Side-chain changes in a minibinder against a Peptidase A2 domain-containing protein

The target was a Peptidase A2 domain-containing protein from an Acidobacteriota bacterium.

Target sequence: MNTQLTFTESLVYPDHPAGIVIPVTLAYAGTTIIVDAKIDTGAEVCLFSRQAGERVGLCIEAGEPIRLSTLTGTIDAFGHEVGLHTGNLTFYSTVYFAKHHGLPRNLLGRIGWLRNIKLAVVDYDNTLYLSLY

Starting binder sequence: MKIVRFEFLGKEYRIVIKRLKSGKLVAYLYEEAEPDEYLAQLQYDPSSDENEYRLYLRDEDGVSTLTEFRGNFDIELVLEKIKAQIKANQ

Predicted structure:
Amino acid sequence: MNTQLTFTESLVYPDHPAGIVIPVTLAYAGTTIIVDAKIDTGAEVCLFSRQAGERVGLCIEAGEPIRLSTLTGTIDAFGHEVGLHTGNLTFYSTVYFAKHHGLPRNLLGRIGWLRNIKLAVVDYDNTLYLSLY
Amino acid sequence: MKIVRFEFLGKEYRIVIKRLKSGKLVAYLYEEAEPDEYLAQLQYDPSSDENEYRLYLRDEDGVSTLTEFRGNFDIELVLEKIKAQIKANQ
């Protein structure tokens, strides 16, 4: 059986040593900001810097606490429901914001992002194809 | 791939420009002292009938603003917008 998928959106991305990094819009209470995030199919959740959360107007610690295990240790973070935009795709998702400053890179993971979309990566042309699921 | 270098306000910058196989153009601005993180991203699709291109400019906190241009691609207009943002971040 041949499988065919249809996509409604495409994004281009740089050649970057950290991986595939794209612009992401966070929206909360009428405020929007744009930050970069690495797509990471190995990450269970989406994780953003404390600064991103503060800039979009969140009280970080008011969110649902979580402790995330990483290869280098643990990260304490807080979950908030926000508007999450990648390209023209928009949905409300619970994403997490690090408790402490210094997060080296924002991540788009499975819950809150990847499970809401169809995704194709054509890396030789630095292009993602996306649509809502 | 093309690289354009310039100095502005005492710092060294490079712009890395790549034309994708699709015909789309992407460009990324780096400060030489911070080579792993781009300060600006430009996207342009010359096959688009919209005749527009987009510039994302990052501030010191990693938060970007988006500027959309209409008209023929003009690198000097892009550079002037970039320089204005660098100055504003001082």

All structures and binding effects described here were computed, and none was measured.

The first step was Ala27→Gly, at a site in the binder's third strand with no steady target contact. Predicted binding was far stronger than for the starting design, and the variant became the baseline. Gly27 only grazed the target's Pro14, while binder Lys24 lost a hydrogen bond to target Ser10. These contacts did not explain the gain, although removing the methyl group may have let the strand settle differently.

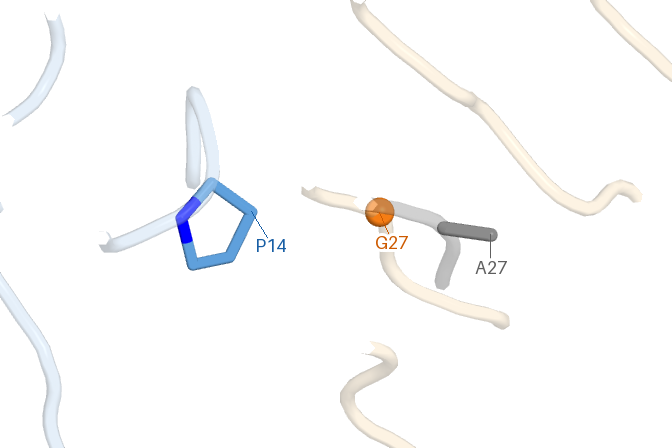
Ala27→Gly near target Pro14, with the old side chain in gray, the new residue in orange and the target in blue. Each close-up shows one of several predicted models, with close polar atoms joined by dashes; the discussion ignores those that don't recur across predictions.

Lys24→Leu + Asp61→Leu replaced a third-strand lysine that brushed target Ser10 and Val12, and a loop aspartate salt-bridged to target Arg55. In simulations, the variant bound far less favorably than the baseline and was discarded. No reliable bound arrangement emerged. Losing the partner of Arg55 was a plausible cause, but the two changes were not separated.

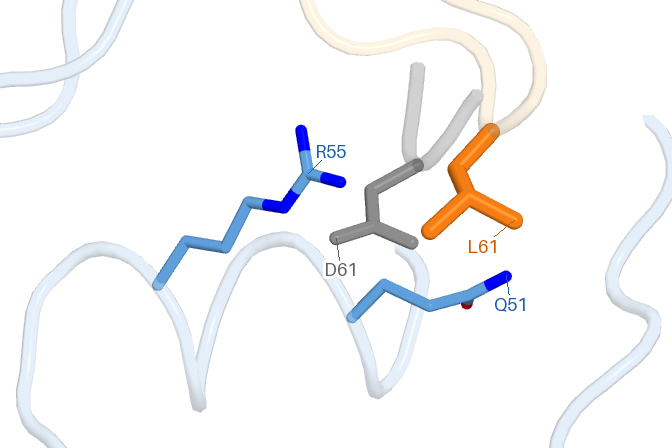
Asp61→Leu with target Gln51 and Arg55.

Gln43→Phe altered a fourth-strand residue that lay against target Val12 and hydrogen-bonded to its backbone. Computed binding went up, making this the new baseline. Phe43 gave up the hydrogen bond but contacted target Val12, Pro14 and Pro23, and binder Asp61 gained contact with target Gln51. The aromatic ring probably suited this nonpolar patch better than an amide did.

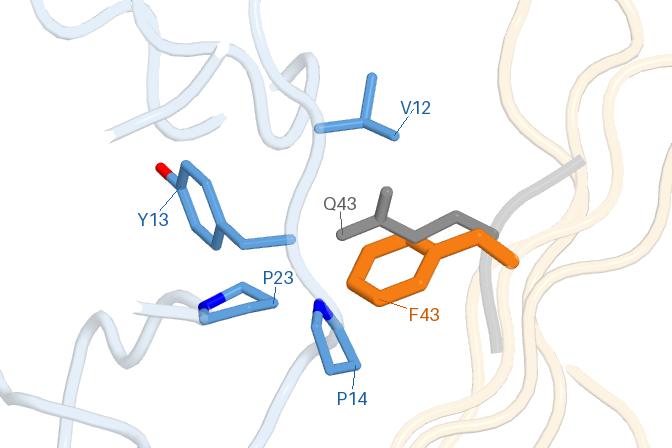
Gln43→Phe with target Val12, Tyr13, Pro14 and Pro23.

Asp49→Asn removed a charge from a binder loop that had no lasting contact with the target there. Predicted binding was essentially preserved, and the baseline stood. Asn49 also stayed clear of the target, which probably explained the indifference. The binder's Asp36 gained a backbone hydrogen bond to target Arg105, without evident benefit.

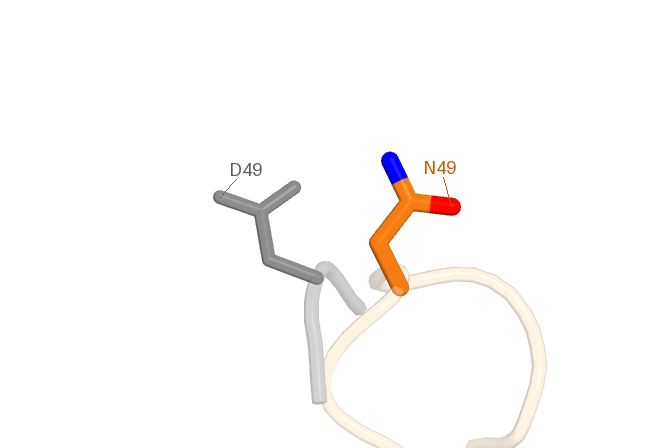
Asp49→Asn, with no target residue near enough to draw.

Asp74→Ser concerned another loop residue without a stable target contact. The variant was expected to roughly equal the baseline in binding and was not adopted. Ser74 formed no steady contact either, so this charge appeared to matter little.

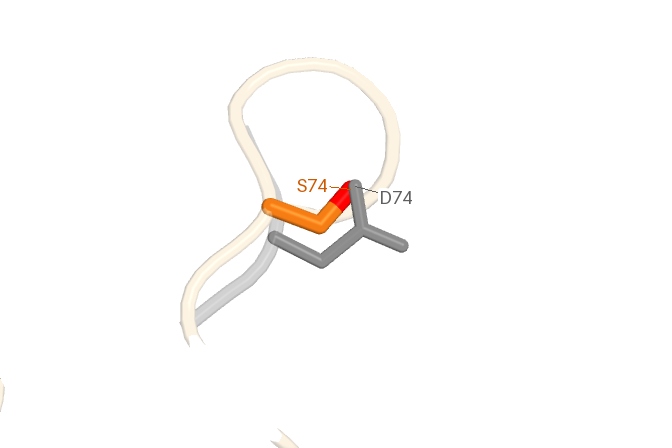
Asp74→Ser, with no target residue within drawing range.

The next step was Lys18→Phe + Tyr38→Glu. Lys18, in the second strand, formed a salt bridge with target Asp15 and a hydrogen bond to Asn126. Tyr38, in a loop, rested against target His16, Val21 and Asp36 and hydrogen-bonded to the last. Modelled binding was far weaker than for the baseline, and the pair was rejected. Phe18 had no steady partner, Glu38 merely skimmed His16, and binder Lys21, Tyr28 and Gln41 each lost a contact. Either change could have been responsible, since one removed a complementary charge and the other put an acid near the target's Asp36.

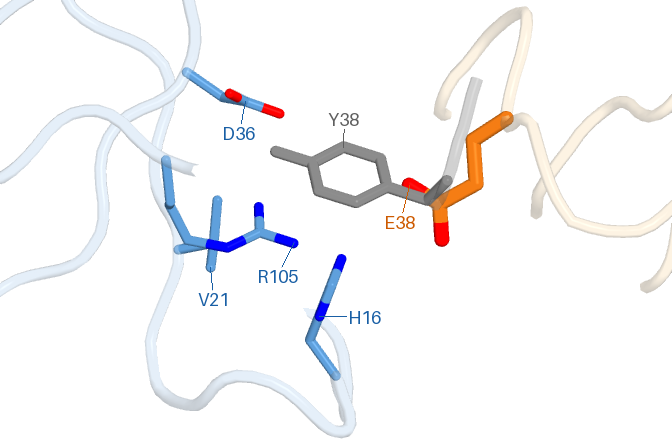
Tyr38→Glu with target His16, Val21, Asp36 and Arg105.

Leu20→Phe enlarged a second-strand side chain that sat against target Val12 and Asn126. The simulated variant bound much less favorably than the baseline and was dropped. Phe20 kept both contacts and added target Asp125, but binder Lys21 lost its salt bridge to that residue. Binder Lys18 also packed less closely with Asn126, and Tyr28 left target Pro17. The bulkier ring may have pushed its neighbors out of position.

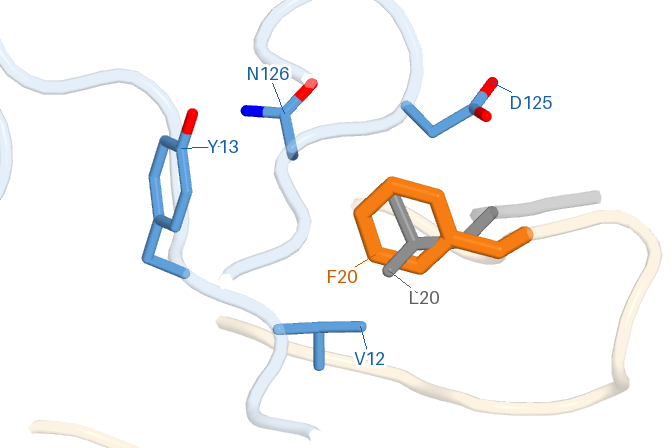
Leu20→Phe with target Val12, Tyr13, Asp125 and Asn126.

Asp59→Glu lengthened a fifth-strand acid that was salt-bridged to target Arg55. Predicted binding went down, so Asp59 was retained. Glu59 still formed the bridge, while binder Gln41 lost contact with target Pro14. The extra methylene may have shifted the binder or made the bridge costlier to hold in place.

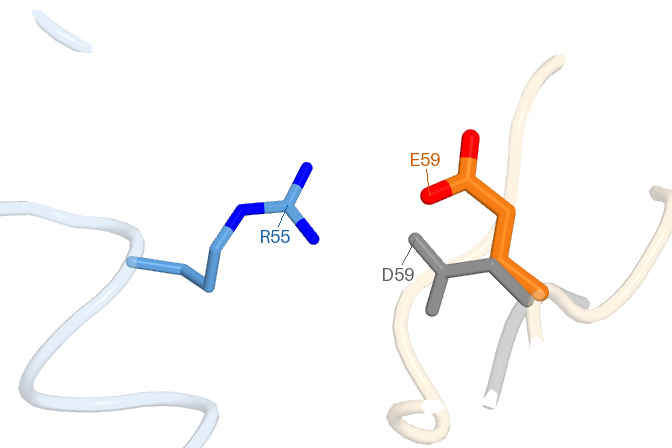
Asp59→Glu with target Arg55.

Ser64→Pro replaced a sixth-strand residue that touched target Ile34 and shared a backbone-to-backbone hydrogen bond with it. Computed binding was sharply diminished, and the change was not kept. The complex could not be modelled with confidence. Proline lacks an amide hydrogen and restricts the backbone, so it probably disrupted the pairing between binder and target strands.

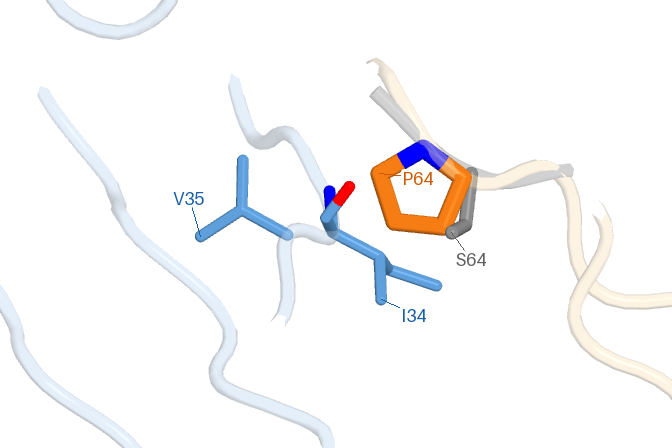
Ser64→Pro, laid onto the earlier design's pose, with target Ile34 and Val35.

Gly27→Phe revisited the position that lightly touched target Pro14. The variant was expected to fall far short of the baseline in binding, and glycine stayed. Phe27 found no steady target contact. Binder Lys18 lost packing with target Asn126, Lys21 its bridge to Asp125, and Val26 its contact with Tyr13. With glycine also preferred to alanine, the site seemed to have little room for a side chain.

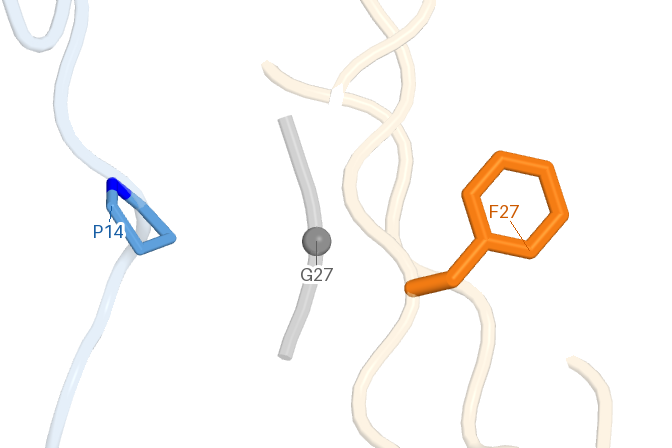
Gly27→Phe with target Pro14.

Tyr28→Leu + Glu50→Asp combined changes at a third-strand tyrosine lying along target Pro14, Asp15, His16 and Pro17, and at a loop residue with no steady target contact. Predicted binding was stronger than for the baseline, and both changes were carried forward. Leu28 touched only Pro14 and His16, and Asp50 remained off the interface. Binder Glu37 gained a salt bridge to target Arg105, while Lys18 and Tyr38 lost packing with target Asn126 and Val21, respectively. Leucine may have fitted the target loop more easily, but neither change was tested alone.

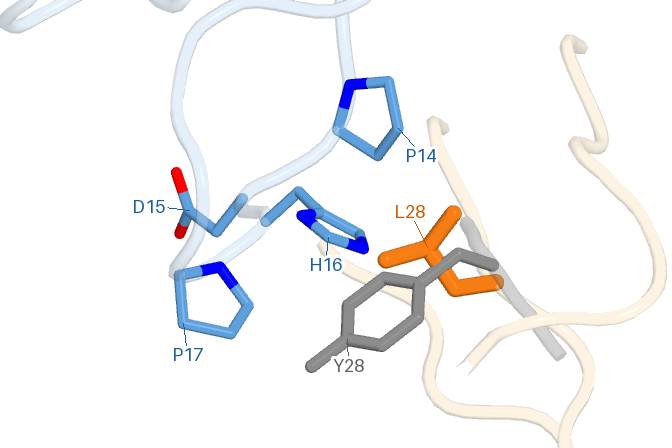
Tyr28→Leu with target Pro14, Asp15, His16 and Pro17.

Val26→Ser + Phe43→Trp involved two neighbors at the interface. Third-strand Val26 contacted target Val12, Tyr13 and Pro14, and Phe43 contacted Val12, Pro14 and Pro23. In simulations, the variant bound far less favorably than the baseline and was set aside. Ser26 kept only Pro14, and Trp43 only Val12. Serine may have been too small and polar, tryptophan too large, or both.

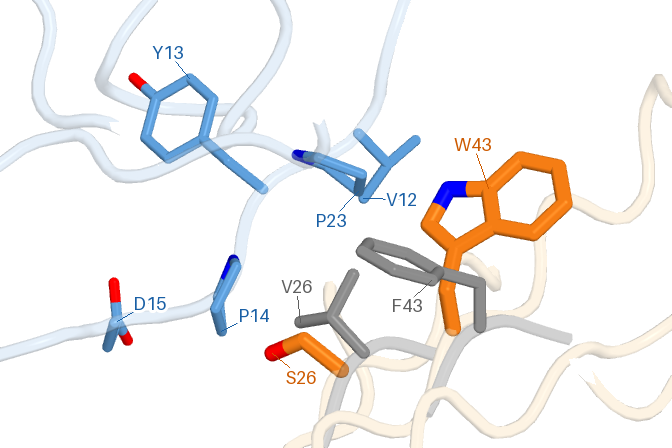
Val26→Ser + Phe43→Trp with target Val12, Tyr13, Pro14, Asp15 and Pro23.

Arg58→Lys exchanged the fifth-strand residue salt-bridged to the target's Asp36. Computed binding was about flat against the baseline, which was left unchanged. Lys58 formed the same bridge, suggesting that either positive side chain could serve.

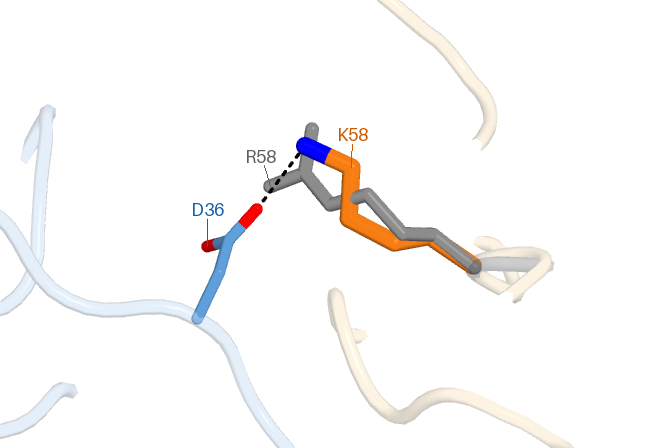
Arg58→Lys with target Asp36.

Tyr30→Gln + Leu66→Phe altered two peripheral residues. Tyr30, in the third strand, grazed target His16 and Pro17, and Leu66, in the sixth, grazed Ile34. Modelled binding was diminished, and neither change was kept. Gln30 brushed only Pro17, whereas Phe66 lay more firmly on Ile34 and binder Tyr38 regained target Val21. However, binder Lys24 lost target Val12, and Glu37 lost its bridge to Arg105. These losses may have outweighed the gains, though they could not be assigned to either change.

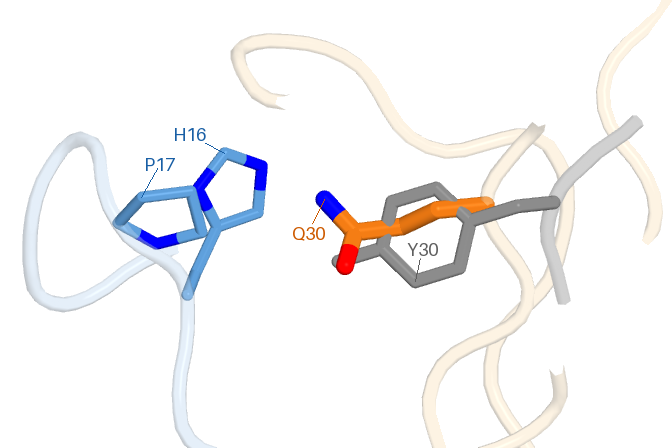
Tyr30→Gln with target His16 and Pro17.

Lys24→Arg kept the positive charge on a residue that now rested against target Val12. The variant was expected to match the baseline approximately in binding, and lysine was retained. Arg24 preserved that contact and added a hydrogen bond to target Ser10. This bond was apparently worth little, perhaps because it competed with water.

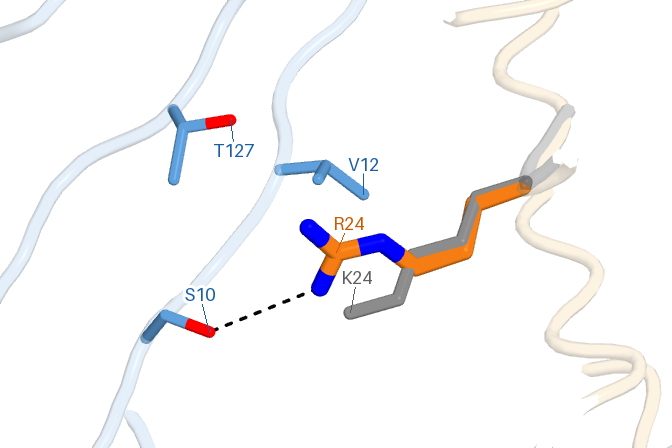
Lys24→Arg with target Ser10, Val12 and Thr127.

Val26→His + Phe43→Asn placed polar side chains at the two binder sites covering target Val12, Tyr13, Pro14 and Pro23. Predicted binding was far weaker than for the baseline, and the pair was discarded. His26 held Val12 and Pro14, but Asn43 scarcely reached Val12. Binder Lys18 lost its hydrogen bond to target Asn126, and Tyr38 its packing with target Asp36. Poorer coverage of the nonpolar patch was the likely cause, with each change's share unknown.

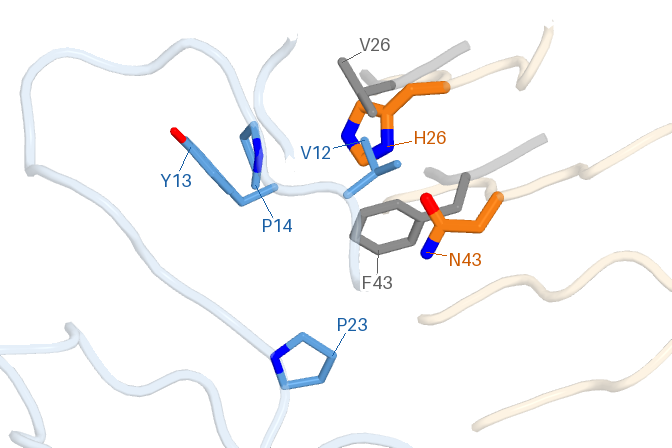
Val26→His + Phe43→Asn with target Val12, Tyr13, Pro14 and Pro23.

The best design overall carried Ala27→Gly + Tyr28→Leu + Gln43→Phe + Glu50→Asp. Its interface was modelled with confidence, and its predicted binding far exceeded that of the starting design.

Final binder sequence: MKIVRFEFLGKEYRIVIKRLKSGKLVGLLYEEAEPDEYLAQLFYDPSSDDNEYRLYLRDEDGVSTLTEFRGNFDIELVLEKIKAQIKANQ

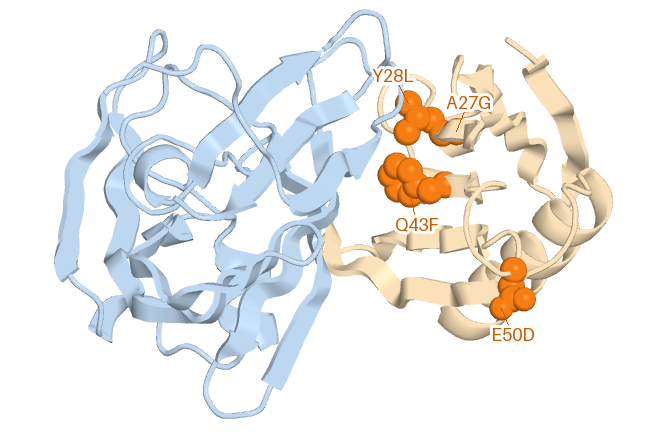
The final complex, with the target in pale blue, the binder in pale orange and side chains differing from the start as orange spheres.

Overall, the predictions favored closely fitted nonpolar side chains over the target's Val12, Pro14 and Pro23, centered on binder Phe43 and supported by Leu20, Val26 and Leu28, with glycine at position 27. They also favored an intact backbone hydrogen bond from binder Ser64 to target Ile34, flanked by Tyr56 and Val63. Complementary charges surrounded these contacts: binder Asp59 and Asp61 met target Arg55, Lys18 met Asp15, and Glu37 met Arg105. The target's Asp36 took a hydrogen bond from Tyr38 and a salt bridge from either arginine or lysine at 58.

The predictions argued against phenylalanine at binder positions 20 and 27, proline at 64 and the longer acid at 59. On the weaker evidence of paired changes, they also disfavored polar replacements at 26 and 43, tryptophan at 43, and removing the charges at 18 and 61 or the ring at 38. Added contacts were no guarantee of better predicted binding when the surrounding ones were disturbed.